Design review of a minibinder against a Brassiceae leucine-rich repeat protein

Target sequence: MRFEIEEERGVSPLQILRMDANEIKKARTKWILYLPRNVYTSKTLVKLSLAGNRFVVDVPSLPCLPWLQTLVLLDVVYKDENSHVRLLADCPALSCLEVFRDMGDNVTRFIVKVPSLKSFTYSKLINIRDSGTSSLVLDSPGLRHLNLSDPFRDHGPIQNMPHLEMAYVHCKETTLDSA

Starting binder, 67 residues: RPFREPENVEYAFAIELEDRDGRVTTAIAFFFKDDPDGAYAVTLDADDNVLEERDPASKDELQAWLN

Computed backbone of the complex, before any changes:
């Protein structure tokens, strides 16, 4: 059984980067990179994970990700206030979304309106300075699993999710389980 | 060969892609504490074996390789 080792390798390089997220420094400005344009129109992707604040999410005018089921956005920068909205709107099969945000990602209202979404994990690294305001607007009525880590509780109403099976809300240094 | 994280990494960025056939490809670029204009880039398979590696000399070279 040549593939038994793969279970012990459940920690991908991307997961390793996420484990060190507290220590990831802001990207230096010289090297700003963009996700390849053909990724936004991939007809074969089921999972896309991006990490690092040297990536700019710049969504083309006609994105199309019909099979994407899992999207992970760790400390990326958005081209404008609505880039994430356009990206999410073109993921009709998206069932799992994980977002980690740091200050300066160019979005003040993070809007998640995804009818197909079943699992949402949202973490916002509010540096200890609390230097800005940021809000989460969540309107995903099919959601079953919710994991929020938002020290300011700066999220909109968390209501109208009749299918919610588990919710985890973590305040800065306190863990709350509402399920 | 198995991938090993370079030393003196200041930060990194990564893309992980999985397609409908279950094939996973990861692209990572590392930037170093003592060489802010240099990068090491690698692509990995699902078992974290190195498929390709580059030492890009510029942003444009890295972007082209990523594309």
């Amino acid at each position: 059984m040549r593939f038994e080792i793969e279970e012990e390798r459940g920690v991908s390089p991307l997961q390793i980067l996420r484990m060190d997220a507290n220590e990831i420094k802001k990207a230096r400005t010289k090297w700003i990179l963009y996700l390849p344009r053909n990724v936004y129109t991939s007809k074969t992707l089921v999972k896309l994970s991006l990490a690092g604040n040297r990536f700019v999410v710049d969504v083309p005018s006609l994105p199309c990700l019909p099979w994407l089921q899992t999207l992970v956005l760790l400390d990326v920068v958005y081209k404008d206030e609505n880039s994430h909205v356009r990206l999410l709107a073109d993921c009709p099969a998206l069932s799992c979304l994980e977002v980690f945000r740091d200050m300066g990602d160019n979005v003040t209202r993070f809007i998640v309106k995804v009818p197909s979404l079943k699992s949402f994990t949202y973490s916002k690294l509010i540096n200890i300075r609390d230097s800005g305001t940021s809000s989460l607007v969540l309107d995903s009525p099919g959601l079953r699993h919710l994991n929020l880590s938002d020290p300011f509780r700066d999220h909109g109403p968390i209501q109208n999710m009749p299918h919610l099976e588990m919710a985890y809300v973590h305040c800065k240094e306190t863990t709350l389980d509402s399920a | 060969r198995p991938f090993r994280e370079p030393e003196n990494v200041e930060y990194a960025f990564a893309i992980e892609l999985e397609d409908r056939d279950g094939r996973v490809t990861t692209a990572i670029a590392f930037f170093f504490k003592d060489d802010p204009d240099g990068a090491y880039a690698v692509t990995l398979d699902a078992d974290d074996n190195v498929l390709e590696e580059r030492d890009p000399a510029s942003k444009d070279e890295l972007q082209a390789w990523l594309n």

The target was an F-box/LRR-repeat protein 15/At3g58940/PEG3-like LRR domain-containing protein from Brassiceae, possibly a single domain of it. The binder's first strand paired with the target strand running from Val46 to Ala51, while its helix lay against a target loop carrying Trp31, Leu33 and Tyr34. Target Arg54 and Phe55 bordered the site. All structures and binding outcomes here were computed, not measured.

Mutant 1. Bottom line on A14V+D37Q+Q63M: much poorer predicted binding than the starting design. Binder Ala14 had formed a backbone hydrogen bond with target Ala51, Asp37 had grazed target Trp31, and Gln63 had hydrogen-bonded to the target's Tyr34 backbone. Methionine cannot replace that amide bond partner well, but the mutant had no reliable pose to show which change mattered.

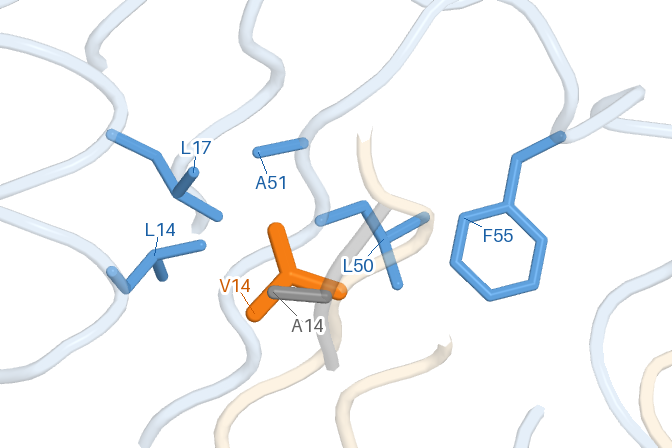
A14V laid onto the earlier pose near target Leu50, Ala51 and Phe55, with the old side chain gray, the new one orange and target residues blue. In every panel, a dashed line is a polar contact in that particular model; some don't hold up in repeat predictions, and the text doesn't count them.

Mutant 2. With I15W+E16W+L66I applied, predicted binding was reduced. Binder Trp15 retained target Leu35 and Phe55 but lost Leu50. Trp16 kept the backbone bond to target Ser49 but traded a salt bridge with Lys47 for packing. These losses presumably outweighed Ile66's added packing on target Leu33 and Pro36.

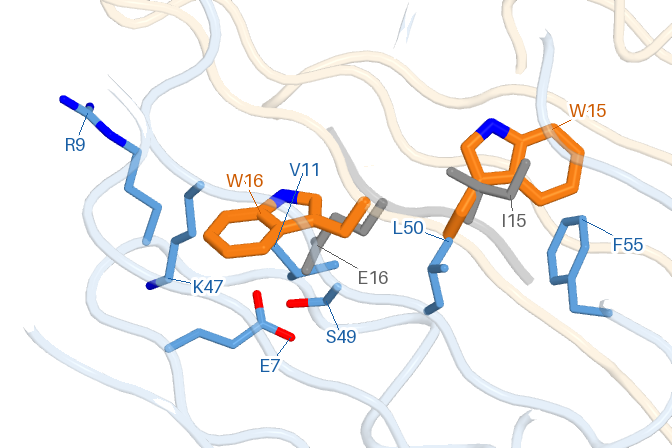
E16W and I15W beside target Lys47, Ser49, Leu50 and Phe55.

Mutant 3. F13W+S58T+L62Y was predicted to disfavor binding strongly. Binder Phe13 and Leu62 had both rested on target Leu33, while Ser58 had only skimmed Trp31. Enlarging two side chains that shared a partner may have caused crowding, though no dependable pose emerged to confirm it.

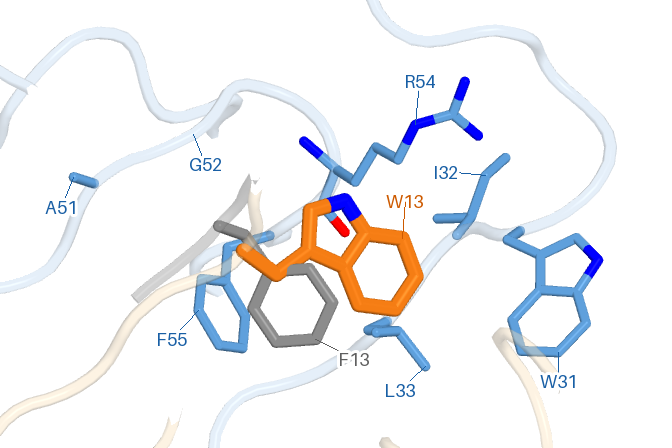
F13W laid onto the earlier pose near target Leu33, Arg54 and Phe55.

Mutant 4. Bottom line on E10P+L17V+D37A: poorer predicted binding. The mutations removed binder Glu10, the salt-bridge partner of target Arg28, shortened the leucine resting on target Leu45, and trimmed Asp37. Proline lacks a backbone NH and might have disturbed the strand, but the pose was too uncertain to assign a cause.

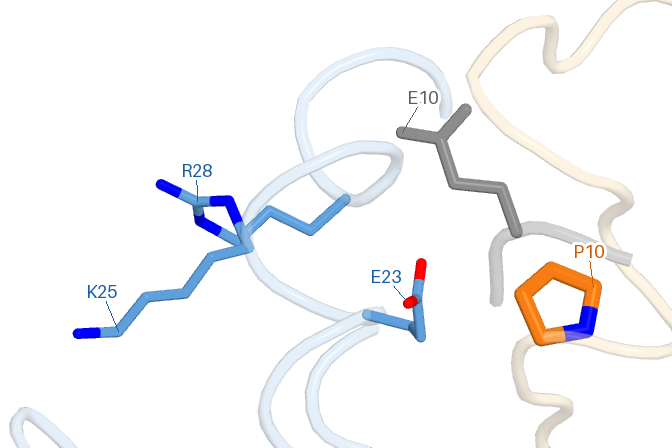
E10P near target Glu23, Lys25 and Arg28.

Mutant 5. With E5D+E10A+A12L applied, predicted binding was roughly maintained. In a shifted pose, binder Ala10 gave up the bridge to target Arg28, Leu12 packed against target Leu17, and Asp5 made no lasting contact. Either the bridge was dispensable or the new packing compensated. The starting binder remained the working design.

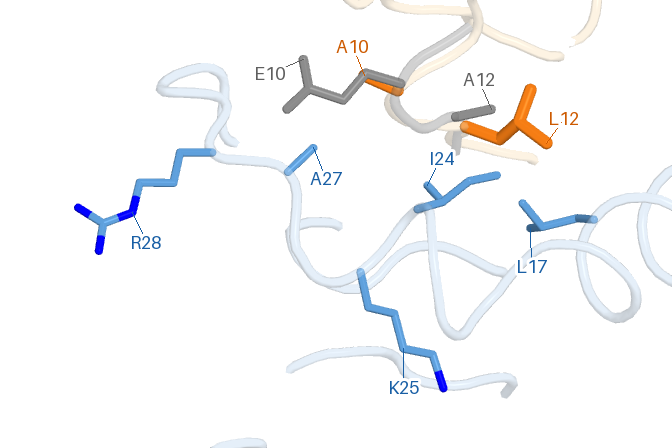
A12L and E10A near target Leu17, Ile24 and Arg28.

Mutant 6. L44I+A57I+K59N was predicted to favor binding and became the working design. Binder Asn59 kept lysine's contact with target Trp31, added packing on Ile32 and hydrogen-bonded to the Ile32 backbone. Binder Ile57 only brushed the loop and Ile44 had no steady partner. A short amide suits exposed backbone, making Asn59 the likeliest contributor, although it was not tested alone and the pose moved.

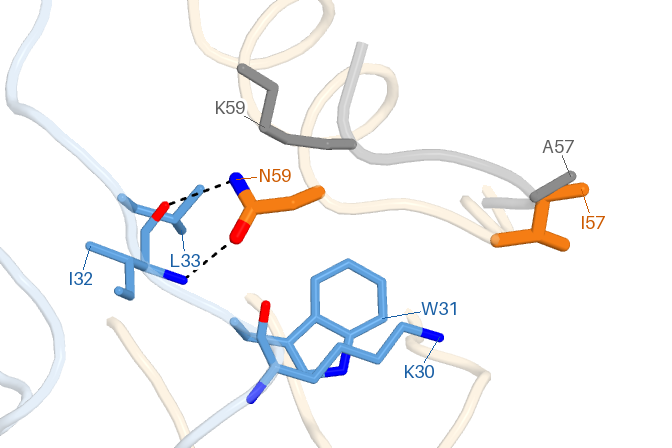
K59N and A57I against target Lys30, Trp31 and Ile32.

Mutant 7. Bottom line on E16K+D48Y+Q63K: much poorer predicted binding. Binder Lys16 put a positive charge where glutamate had paired with target Lys47, and Lys63 replaced the amide bonded to target Tyr34. Binder position 48 had made no stable contact. Charge repulsion was plausible, but no trustworthy pose was obtained.

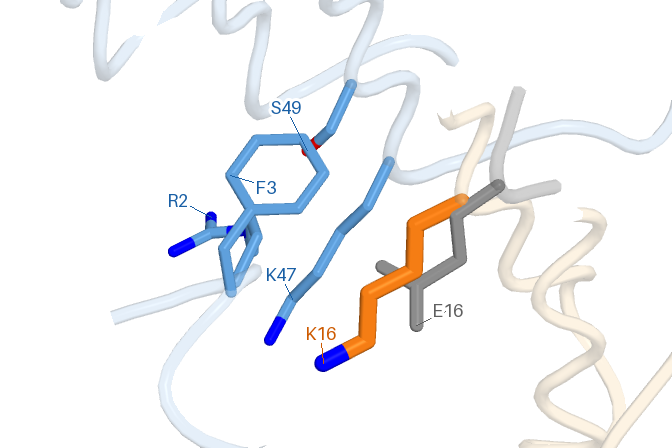
E16K near target Lys47 and Ser49.

Mutant 8. With P2K+Y11S+D19F+G38A applied, predicted binding was enhanced, and all four mutations entered the working design. Binder Ser11 hydrogen-bonded to target Arg54, where tyrosine had simply packed. Phe19 covered target Leu45 as well as Thr44, a hydrophobic surface better suited to a ring than to aspartate. Binder Lys2 and Ala38 made little or no contact. The pose also shifted, bringing binder Phe31 onto target Arg54, so the credit could not be divided.

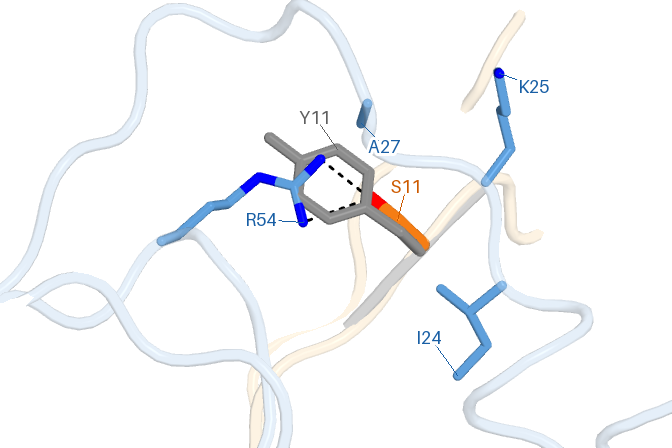
Y11S near target Ala27 and Arg54, with the old binder laid onto the new pose.

Mutant 9. A14S had an essentially neutral influence on predicted binding and was not kept. Binder Ser14 preserved the backbone hydrogen bond with target Ala51 despite a shift in pose. The position apparently worked through its main chain and tolerated a small hydroxyl.

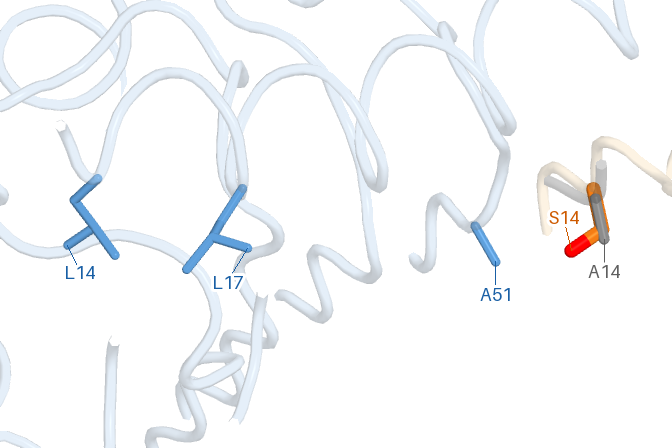
A14S beside target Leu14, Leu17 and Ala51.

Mutant 10. Bottom line on E5A+F13L+E18M+L62H: much poorer predicted binding. Binder Met18 preserved glutamate's contacts with target Val46 and Lys47, and Leu13 moved toward target Gly52 and Arg54. However, Leu13 and the more polar His62 both left target Leu33, and Ala5 lost target Ile5. Binder Asn59 also lost its bond to target Ile32, suggesting a loosened hold on that loop.

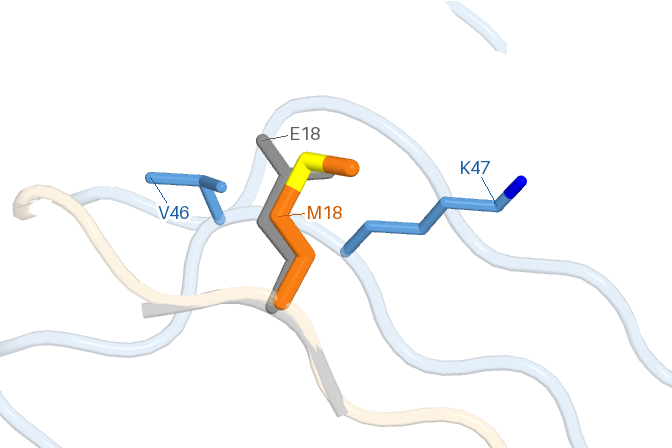
E18M beside target Val46 and Lys47, with the old binder laid onto the new pose.

Mutant 11. With R4Q+E5L+Q63G applied, predicted binding was sharply reduced. Binder Gly63 lost both the packing on target Leu33 and Tyr34 and the hydrogen bond to the latter; glycine also tends to destabilize helices. Binder Gln4 had no steady partner and Leu5 lost target Ile5. As the pose moved, binder Ser11 released target Arg54.

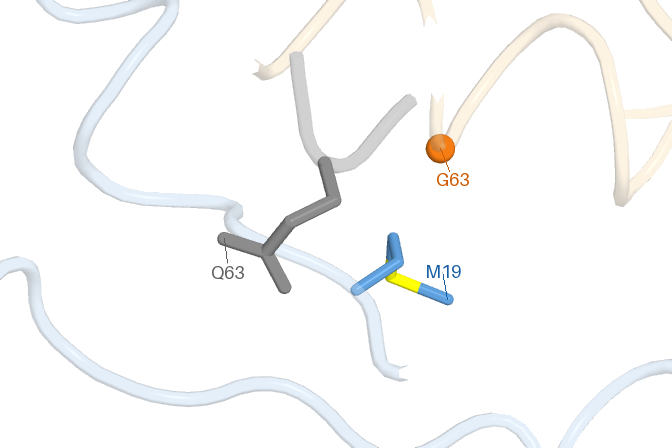
Q63G with target Met19, the old binder laid onto the new pose.

Mutant 12. F3Y+F13W+T26F was predicted to disfavor binding. Binder Trp13 reached the same target Leu33 and Phe55 as phenylalanine, Phe26 gained target Pro13, and Tyr3 made no lasting contact. Binder Ser11 and Phe31 both lost target Arg54, perhaps because the larger indole interfered with its placement.

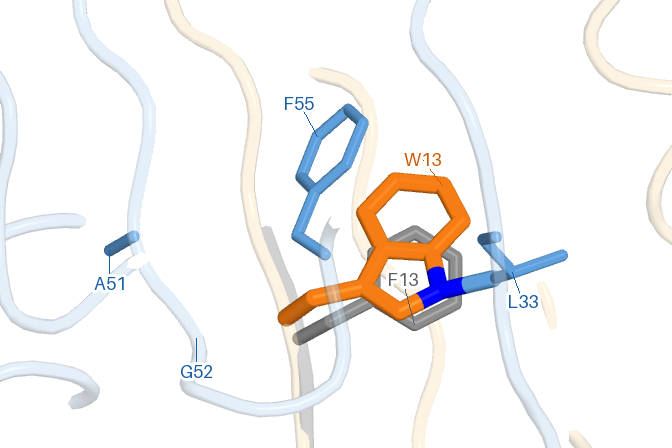
F13W among target Leu33, Ala51, Gly52 and Phe55.

Mutant 13. Bottom line on F13D: improved predicted binding, attributable to this single mutation, which joined the working design. In a shifted pose, binder Asp13 left target Leu33, packed against Gly52, Arg54 and Phe55, and formed both a salt bridge with Arg54 and a hydrogen bond to its backbone. Leucine had reached the same residues without those bonds, suggesting that the carboxylate made the difference.

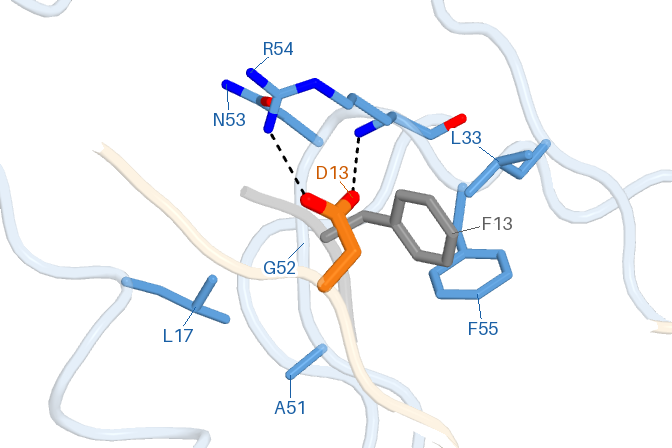
F13D beside target Gly52, Arg54 and Phe55.

Mutant 14. With A12H+R54V+W65F applied, predicted binding was enhanced, and the mutant became the working design. The contacts did not readily explain this: binder His12 merely grazed target Gly52, and binder Val54 and Phe65 had no steady target partners. The pose adjusted, settling binder Pro56 on target Trp31 while Asn59 stopped packing on Ile32, so the effect may have been indirect.

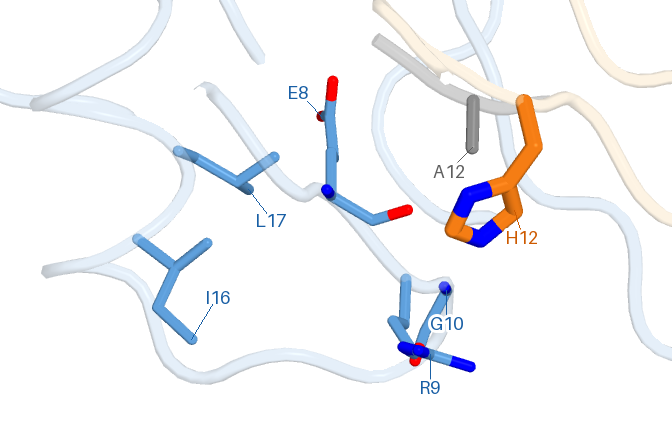
A12H near target Arg9, Ile16 and Leu17.

Mutant 15. E10V+F19Y+Q63E was predicted to disfavor binding strongly. Binder Tyr19 kept target Thr44 and Leu45, and position 10 had no stable contact before or after. Glu63 lost target Tyr34, plausibly because a carboxylate cannot donate a hydrogen bond to a backbone carbonyl as glutamine can. Binder Pro56, Asn59 and Leu62 also lost contacts along the same target loop.

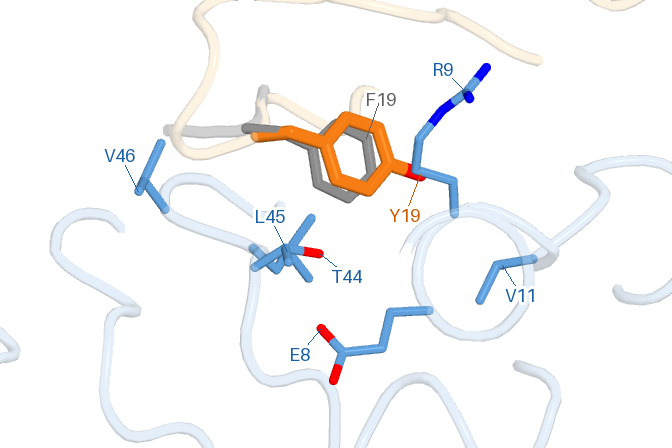
F19Y near target Thr44, Leu45 and Val46, with the old binder laid onto the new pose.

Mutant 16. Bottom line on E16D+E18N+N67I: poorer predicted binding. The backbone pairing survived, but binder Asp16 lost the salt bridge to target Lys47 and Asn18 stopped packing on Val46. Both side chains were probably too short, and Ile67's new packing on target Pro36 evidently did not compensate.

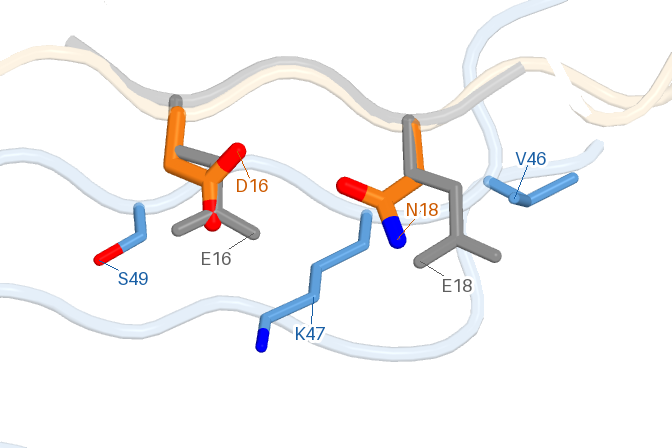
E18N and E16D opposite target Val46, Lys47 and Ser49.

Mutant 14 was the best design overall, with a confidently modelled interface and far better predicted binding than the start. It carried P2K+Y11S+A12H+F13D+D19F+G38A+L44I+R54V+A57I+K59N+W65F.

Final binder: RKFREPENVESHDAIELEFRDGRVTTAIAFFFKDDPDAAYAVTIDADDNVLEEVDPISNDELQAFLN

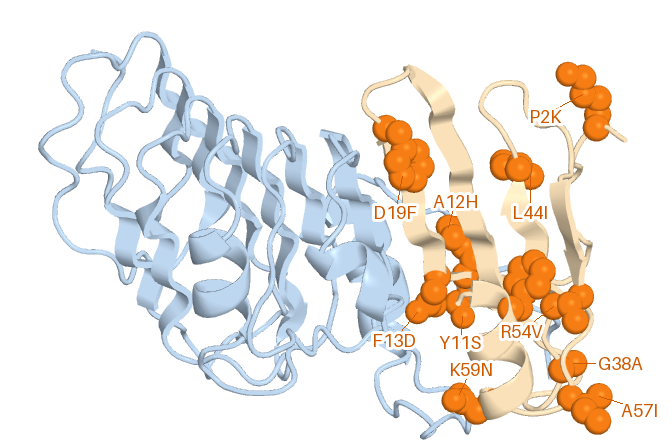
The final complex, with the target pale blue, the binder pale orange and side chains that differ from the start as orange spheres.

The predictions favored a binder strand whose backbone at positions 14, 16, 18 and 20 paired with target Ala51, Ser49, Lys47, Val46 and Thr44. Along it they favored alanine or serine at 14, glutamate's reach at 16 and 18, and hydrophobic Ile15, Leu17 and Phe19 over target Leu35, Leu50, Phe55 and Leu45. Target Arg54 was best served by small polar partners, binder Ser11 and especially Asp13.

On the helix, the predictions favored amides at 59 and 63 for the target backbone at Ile32 and Tyr34, with Leu62 covering target Trp31 and Leu33. They argued against tryptophan at 13 or 15, losing the salt bridge from 16, and replacing Leu62 or Gln63. Every mutant lacking Gln63 had much poorer predicted binding, although these warnings all came from combined mutations.